A protein surface that mixes greasy side chains with amides and charges poses a chemical problem: a binder must cover the nonpolar parts while compensating the polar groups for the water they lose. Such a surface, formed mainly of strands and loops, is the site considered here on a DUF971 domain-containing protein from the Bacteroidota/Chlorobiota group.

Target sequence: MHPLNFEQPSPELLAIRWQDETTSTISTTLLRQHCPCTNCRSNAHLIPTNGRSLLTQSMTTIRELVLIGSRQLQIIWEDGHQWGLYSWEMLRTLADQKLPGPEPNPPRRGG

Starting minibinder, 82 residues: GPLSLEEAWERYKRGAYNPGEFPRAVDEMTAAVRRRLREFSLDEIRAVLAEAGFNLIDQGMLEEFTAEDLVQLVGRTLRNLR

Predicted complex (target, then binder):
């Protein structure tokens, strides 16, 4: 499964259009909370149950998205964190977990 | 066929790197990166990137990386360090 396009409908969301024409939308908070880099994974069990409260805006704002080869997305965050390499499989898994974010009322997608 | 990771790394070390094989962001760093990388084996470069925090080994992702991917990561890392 291969992504065709990455875009941000808002600063808090990453949208991925896949080769099968489906679209995934993932909160940037969820992406940062599940950053797969070694340090983030090693410290995940040390984060309080309200780990969301430990994230500043710069930690969940994407500065740059970089495709590494054909199978990895590097996310460079505004706070300079950049060591997580997200596989397409991981991005789909995160998208399936539904966002527990603020409930903005964005315009409905026309489909 | 496509270059294996080992073959691409050996070409890079010998200076057989062509500017069109990698993202342009890496080209300006190539001379400095090439000089530093000649002192390191491929396994040492993977270890340096892993010590920086990239999830190269812990998730079994090493098989998904080409030498070009590793050079791209190194180049961006060095440029961002200034």
């Amino acid at each position: 499964m291969h992504p065709l396009n990455f875009e941000q409908p808002s600063p808090e969301l990453l949208a991925i259009r896949w080769q099968d024409e489906t679209t995934s939308t993932i909160s940037t908070t969820l992406l940062r909370q599940h950053c797969p880099c070694t340090n983030c994974r090693s410290n995940a069990h040390l984060i309080p149950t309200n780990g969301r409260s430990l994230l500043t805006q710069s930690m969940t704002t994407i500065r740059e998205l970089v495709l590494i080869g054909s199978r990895q997305l590097q996310i460079i965050w505004e706070d300079g964190h950049q060591w997580g390499l997200y596989s397409w499989e991981m991005l789909r898994t995160l998208a399936d977990q539904k966002l527990p974010g603020p409930e903005p009322n964005p315009p409905r997608r026309g489909g | 066929g496509p270059l294996s990771l080992e073959e691409a790394w050996e070409r890079y070390k010998r200076g057989a790197y062509n500017p069109g094989e990698f993202p342009r962001a890496v080209d300006e760093m190539t001379a400095a990166v090439r000089r530093r990388l000649r002192e390191f084996s491929l396994d040492e470069i993977r270890a340096v990137l892993a010590e920086a925090g990239f999830n190269l080994i812990d998730q079994g992702m090493l098989e998904e990386f080409t030498a070009e991917d590793l050079v791209q990561l190194v180049g961006r890392t060095l440029r961002n360090l200034r």

All structures are computed, and every verdict on binding comes from a predicted interface, not a measurement. Mutations are always in the binder. Each mutant is made from and compared with the reference, the best design so far. The first reference is the starting design, which has no reliable placement on the target.

Problem. Binder Gln72, in helix 4, has no contacts that can yet be assigned. What does p.Gln72Leu do?

Solution. The mutation is predicted to be deleterious and is dropped. The mutant has no reliable placement either, so contacts offer no explanation, though leucine does give up the amide's ability to hydrogen-bond.

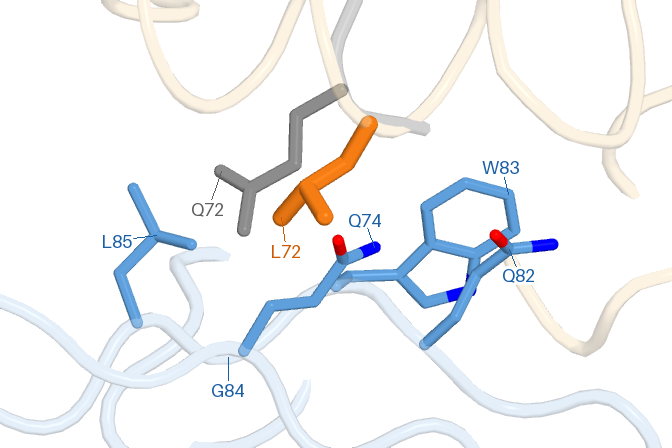
p.Gln72Leu near target Gln74, Trp83 and Leu85, with the old binder overlaid on the new pose, the old side chain gray, the new one orange and target residues blue. Dashes in these pictures mark polar contacts in a single prediction; the text counts only contacts that most of the models share.

Problem. Binder Asp58 in helix 3 and Arg76 in helix 4 also lack known partners. What follows from combining p.Asp58Gly and p.Arg76Thr?

Solution. The pair is predicted to be neutral and is not kept. The binding mode remains uncertain, and the two effects cannot be separated.

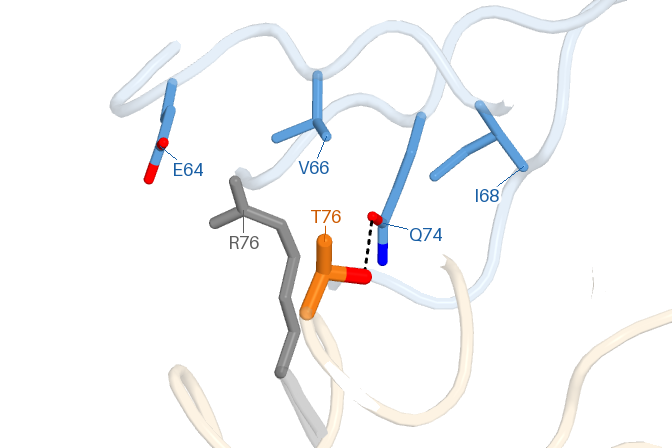
p.Arg76Thr near target Glu64, Val66, Ile68 and Gln74.

Problem. With the contacts of binder Leu73 in helix 4 still unknown, how does p.Leu73Ile fare?

Solution. This mutant is predicted to bind worse and is set aside. Isoleucine branches closer to the backbone and suits helices less well, which may matter, but there is no dependable interface to inspect.

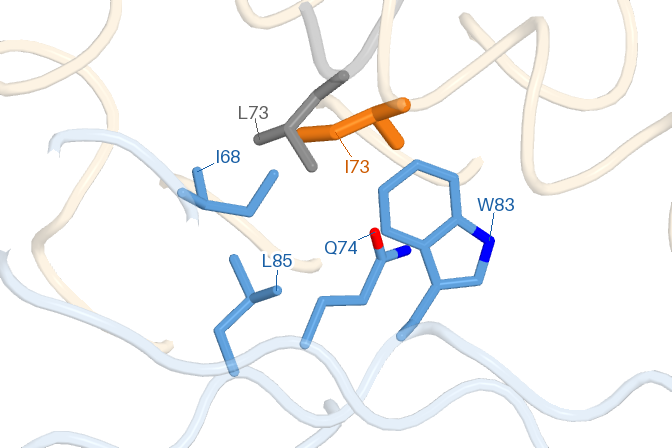
p.Leu73Ile near target Ile68, Gln74, Trp83 and Leu85.

Problem. Binder Met61 lies in the loop between helices 3 and 4, its partners undefined. What is the effect of p.Met61Lys?

Solution. The predicted effect is positive, and a well-defined complex appears. Lys61 hydrogen-bonds to target Gln72 and lies against both that residue and target Leu85. Lysine plausibly suits this mixed patch by offering a hydrocarbon stem with a polar tip. The mutant becomes the reference.

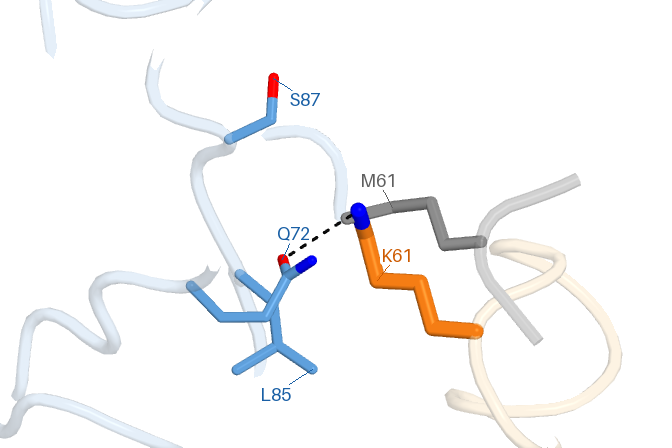
p.Met61Lys with target Gln72, Leu85 and Ser87.

Problem. Binder Lys61 holds those contacts, while Asp69 in helix 4 only grazes target Ile68 and Gly69. How do p.Lys61Gln and p.Asp69Glu perform together?

Solution. The combination is computed to be unfavorable, and the reference stands. The placement becomes uncertain again. Glutamine lacks lysine's reach and charge, but either mutation could be responsible.

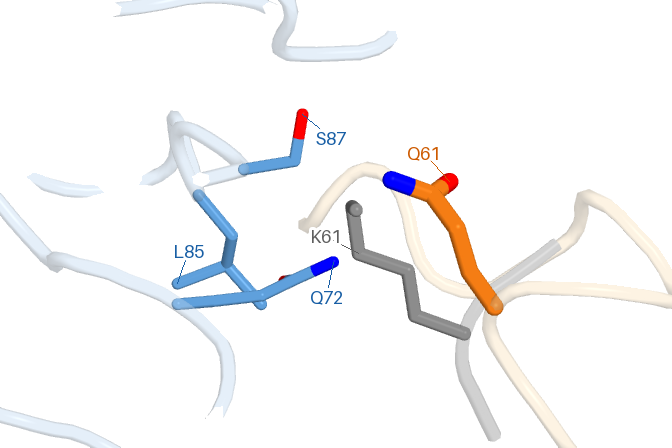
p.Lys61Gln with target Gln72, Leu85 and Ser87.

Problem. Binder Glu51, in helix 3, rests against target Trp83 and hydrogen-bonds to it. What happens with p.Glu51Gly?

Solution. The mutant is expected to be a weaker binder and is discarded. No reliable complex emerges. Glycine has no side chain to cover or bond with the indole ring, and it may also loosen the helix.

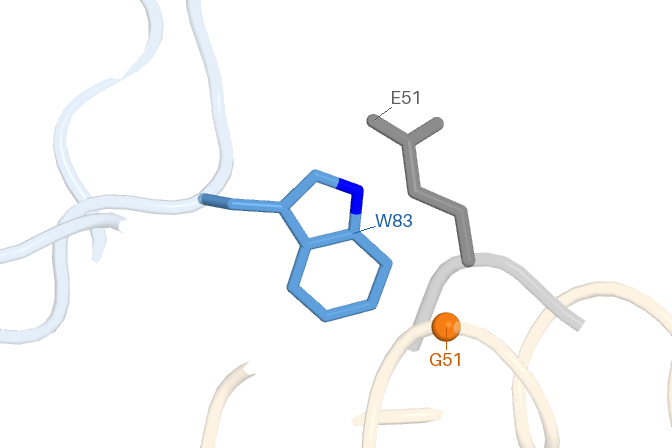
p.Glu51Gly beside target Trp83.

Problem. Binder Phe65, in the loop, contacts target Ile68 and Leu85. What does p.Phe65Leu change?

Solution. Binding is predicted to be worse, so Phe65 stays. The mutant cannot be placed with confidence. Leucine is still hydrophobic but is probably too small to span the two aliphatic side chains as the ring does.

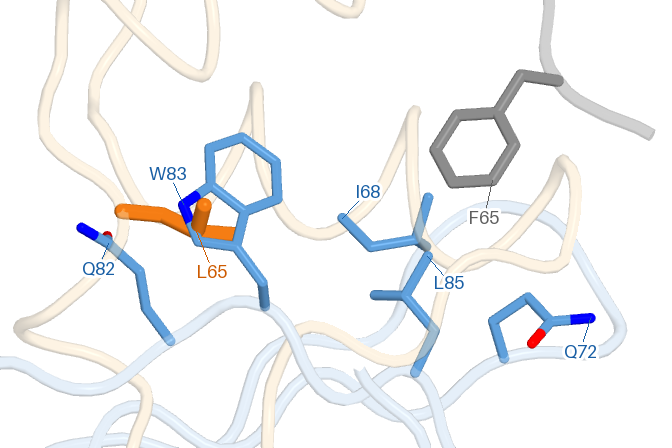
p.Phe65Leu, overlaid on the earlier pose, with target Ile68 and Leu85.

Problem. Binder Phe54 in helix 3 leans on target Thr38, and Thr77 in helix 4 hydrogen-bonds to target Gln74. What results from p.Phe54Leu with p.Thr77Ile?

Solution. The pair is predicted to be beneficial, and both mutations enter the reference. Leu54 only brushes target Thr38, while Ile77 nestles against target Gln82 and Trp83 and makes a backbone hydrogen bond to that Gln82. Elsewhere, binder Asp58 loses a salt bridge to target Arg41, binder Leu73 leaves target Trp83, and binder Asn80 loses a hydrogen bond to target Glu64. New nonpolar cover for the tryptophan may outweigh these losses, although neither mutation can be credited alone.

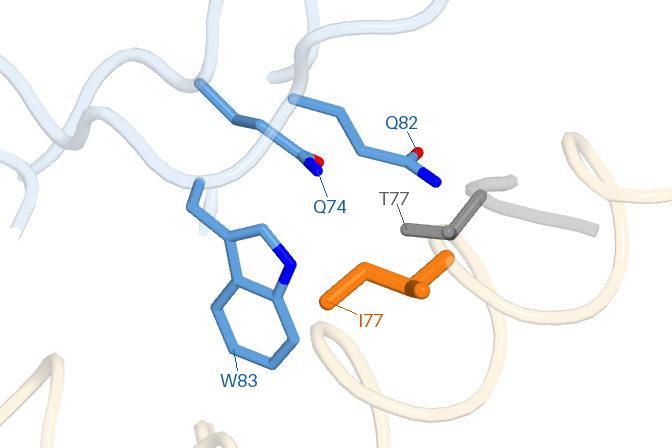
p.Thr77Ile with target Gln74, Gln82 and Trp83.

Problem. Binder Asn80, in helix 4, sits against target Ile76. What is the consequence of p.Asn80Arg?

Solution. It is predicted to be strongly deleterious and is rejected. The model no longer settles on a binding mode. A long, charged side chain may be hard to accommodate beside the isoleucine, particularly with target Arg63 in the vicinity.

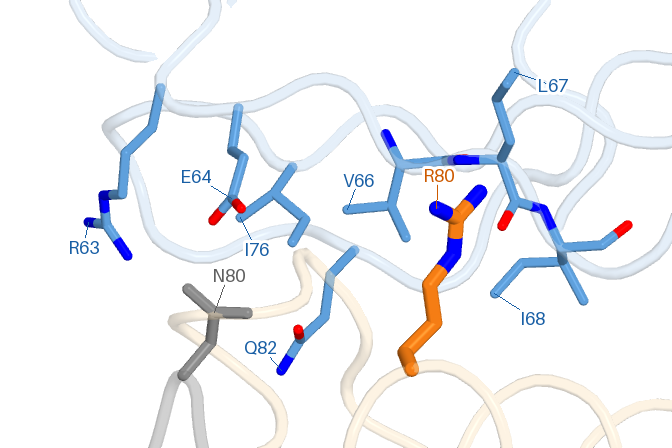
p.Asn80Arg, overlaid on the earlier pose, near target Arg63, Glu64, Ile76 and Gln82.

Problem. Binder Asp58 now touches target Thr38 and hydrogen-bonds to it. How does p.Asp58Gln compare?

Solution. The mutant is predicted to bind better and becomes the reference. Gln58 keeps both interactions and adds a backbone hydrogen bond to target Arg41. The gain may reflect a better backbone fit, or the removal of a charge that has lost its salt bridge, more than the amide itself.

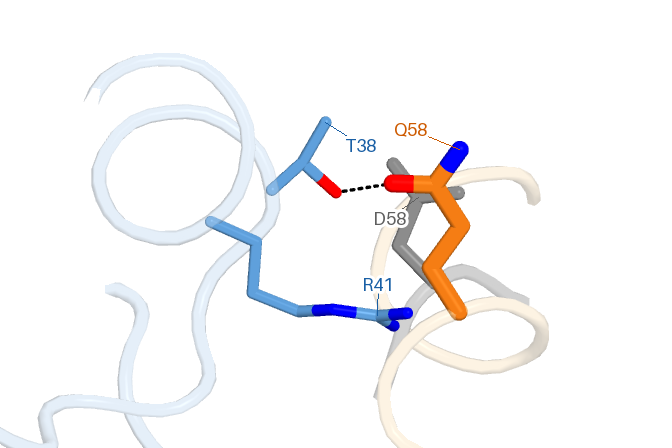
p.Asp58Gln with target Thr38 and Arg41.

Problem. Binder Gln59, in helix 3, contacts target Pro36 and Cys37 and hydrogen-bonds to the backbone of target Trp83 and Leu85. What does p.Gln59Phe do?

Solution. The predicted effect is strongly negative, and Gln59 is retained. No dependable placement remains. A phenyl ring cannot make those hydrogen bonds, so it probably leaves target backbone groups unsatisfied while crowding their surroundings.

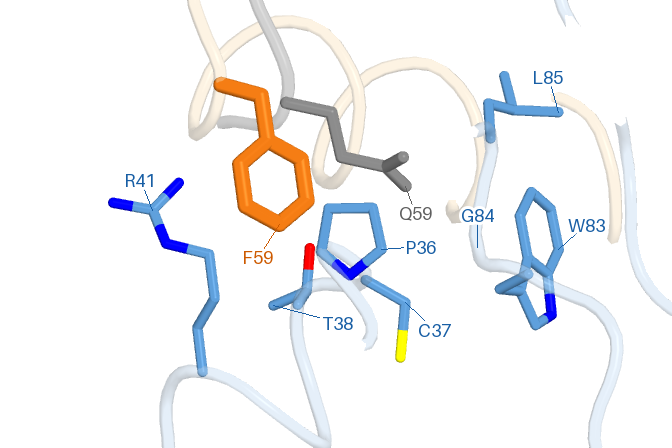
p.Gln59Phe, overlaid on the earlier pose, among target Pro36, Cys37, Trp83 and Leu85.

Problem. Binder Lys61 bonds to target Gln72 and touches target Leu85, while binder Asp69 skims target Ile68 and Gly69. How does p.Lys61Met with p.Asp69Glu fare?

Solution. The pair is computed to be highly unfavorable and is dropped. Met61 keeps the packing without the hydrogen bond, and Glu69 presses on target Gly69. Binder Gln72 also loses its hydrogen bond to the backbone of target Leu67, and binder Leu73 parts from target Ile68. The disturbance thus seems to spread along helix 4, though each mutation's share is unknown.

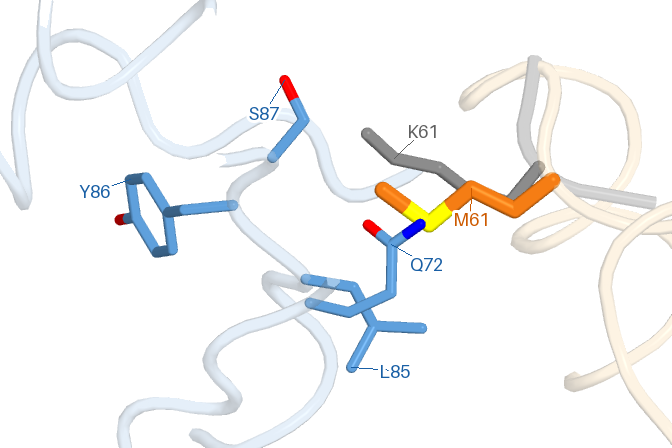
p.Lys61Met with target Gln72, Leu85, Tyr86 and Ser87.

Problem. Binder Asp69 makes only glancing contact with target Ile68 and Gly69. What follows from p.Asp69Val?

Solution. This mutant is expected to be a much weaker binder and is not kept. Its placement is unreliable, and such sparse original contacts do not explain the loss. The short carboxylate may help to hold the binder's own shape.

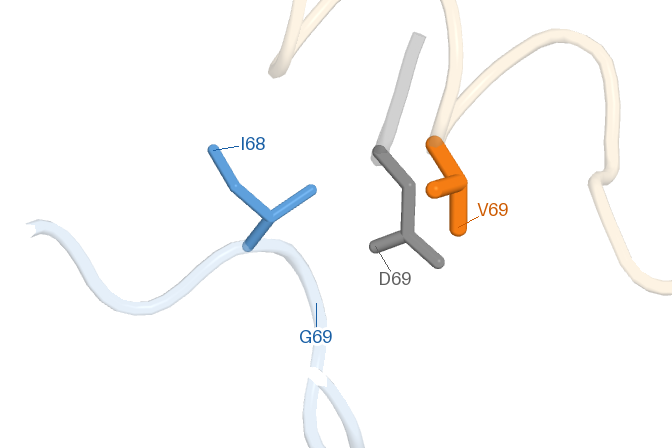
p.Asp69Val beside target Ile68 and Gly69.

Problem. Binder Arg76 forms a salt bridge with target Glu64 and lies across target Val66. What is the effect of p.Arg76Ser?

Solution. The mutation is predicted to be beneficial and is carried into the reference. Ser76 gives up both contacts and hydrogen-bonds to target Gln74 instead. An exposed salt bridge is often worth little, and a small hydroxyl group may let helix 4 sit more comfortably on the strands. The earlier threonine here came with a second mutation and no defined complex, so it is a poor test of this idea.

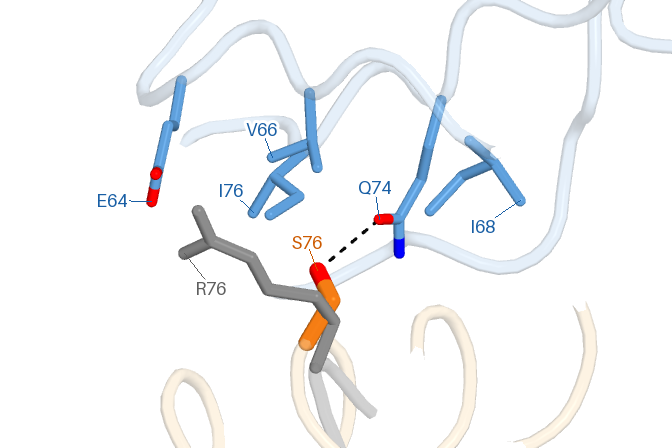
p.Arg76Ser with target Glu64, Val66 and Gln74.

Problem. With Ser76 in place, binder Asp69 still just grazes target Ile68 and Gly69. How does p.Asp69Val behave in this background?

Solution. Again it is predicted to be strongly deleterious, and Asp69 stays. The binding mode is lost as before. The repeat suggests a real preference at this position, although the contacts still do not account for it.

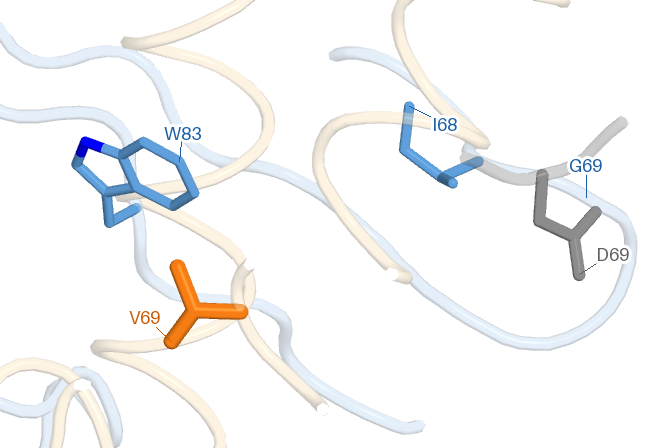
p.Asp69Val, overlaid on the earlier pose, with target Ile68, Gly69 and Trp83.

Problem. Binder Gln58 lies against target Thr38 and hydrogen-bonds to it. What happens with p.Gln58Gly?

Solution. The change is predicted to be neutral, so the reference keeps Gln58. Gly58 loses the contacts with target Thr38 but makes a backbone hydrogen bond to target Arg41. The side chain appears dispensable, consistent with the earlier gain coming from removing aspartate or adjusting the backbone.

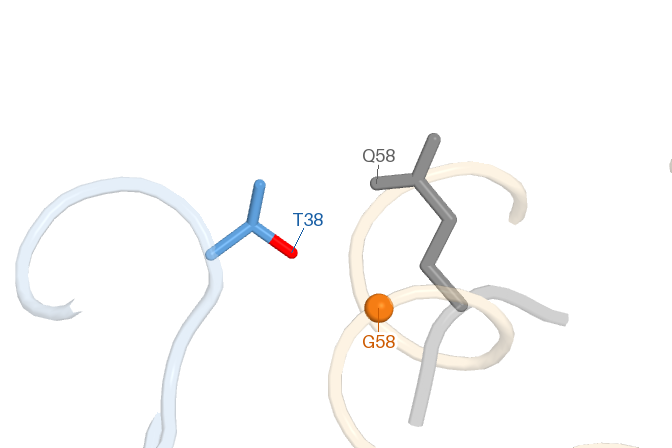
p.Gln58Gly beside target Thr38.

Problem. Binder Leu81, in helix 4, makes faint contact with target Gln82. What does p.Leu81Gln do?

Solution. The predicted effect is negligible, and the mutation is not adopted. Gln81 touches the same residue just as lightly. This position at the rim probably stays exposed enough to accept either chemistry.

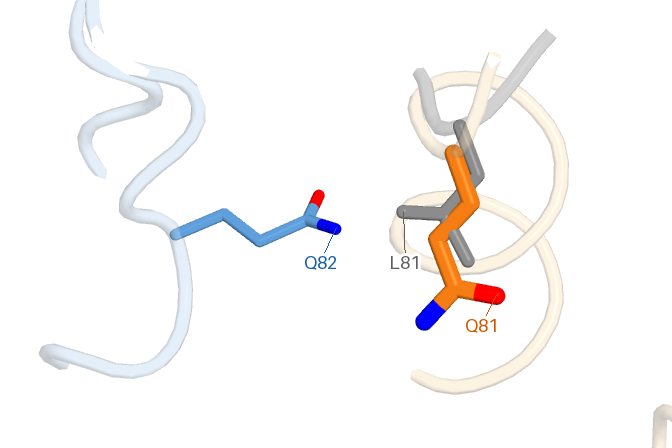
p.Leu81Gln beside target Gln82.

Problem. Binder Glu64, in the loop, hydrogen-bonds to target Gln72, and binder Leu73 fits against target Ile68, Gln74 and Leu85. What results from p.Glu64Asp with p.Leu73Asn?

Solution. The mutant is predicted to bind far worse and is discarded. It has no trustworthy placement. Aspartate may fall short of the hydrogen bond, and asparagine puts a polar amide into a largely greasy patch, but the two costs cannot be told apart.

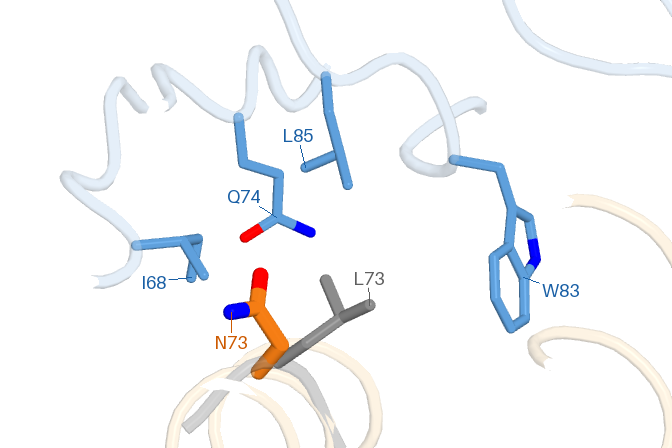
p.Leu73Asn, overlaid on the earlier pose, with target Ile68, Gln74, Trp83 and Leu85.

Problem. Binder Lys61 still hydrogen-bonds to target Gln72 and contacts both it and target Leu85. What does p.Lys61Met do alone?

Solution. It is computed to be unfavorable, and Lys61 remains. Met61 preserves the packing but not the hydrogen bond, which points to lysine's charged tip as the useful feature. The loss is smaller than with p.Asp69Glu alongside, hinting that Glu69 has its own cost, though the references differ.

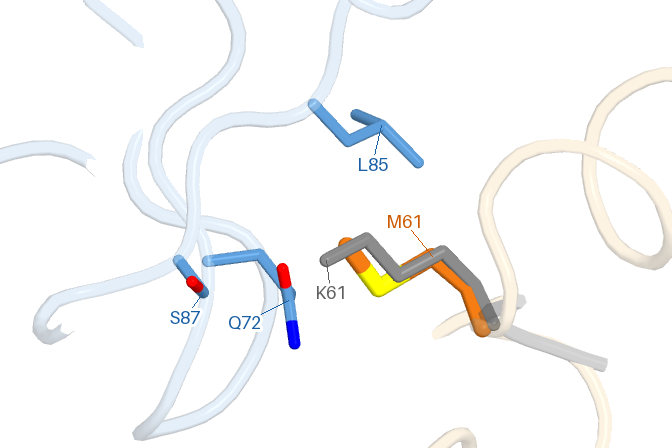
p.Lys61Met with target Gln72, Leu85 and Ser87.

The best design overall carries p.Phe54Leu, p.Asp58Gln, p.Met61Lys, p.Arg76Ser and p.Thr77Ile. It has a confidently modelled interface and is predicted to bind far better than the starting design.

Final sequence: GPLSLEEAWERYKRGAYNPGEFPRAVDEMTAAVRRRLREFSLDEIRAVLAEAGLNLIQQGKLEEFTAEDLVQLVGSILRNLR

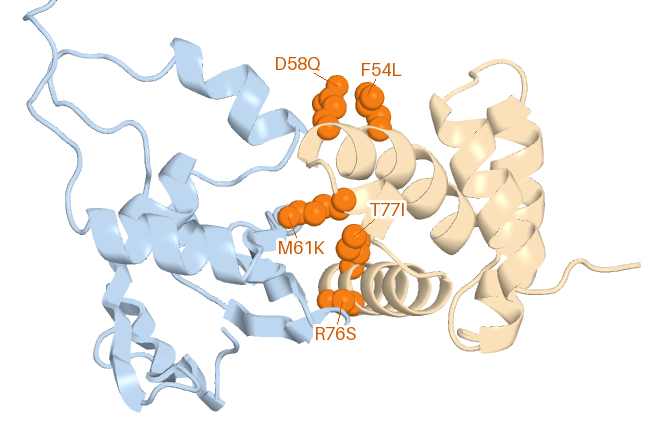
The whole final complex, with the target pale blue, the binder pale orange and the side chains that differ from the start as orange spheres.

The predictions favor a binder that covers two nonpolar patches and pairs with the polar groups around them. Target Trp83 is enclosed by binder Val48, Glu51, Ala52, Asn55 and Ile77. Target Ile68 and Leu85 are best served by an aromatic ring at binder position 65 and leucine at 73.

Among the binder's polar residues, the models favor Gln59 for the backbone of target Trp83 and Leu85, and Lys61, accompanied by Glu64, for target Gln72. They also favor Gln72 for the backbone of target Leu67 and Gly69, a small Ser76 facing target Gln74, a compact Asn80 beside target Ile76, and aspartate at 69 despite its slight contact. Binder positions 58 and 81 look more tolerant, although glutamine is preferred to aspartate at 58.

On these predictions, the changes to avoid in the binder are nonpolar replacements at 59, 61, 69 and 72, glycine at 51, a smaller side chain at 65, isoleucine at 73, and arginine at 76 or 80.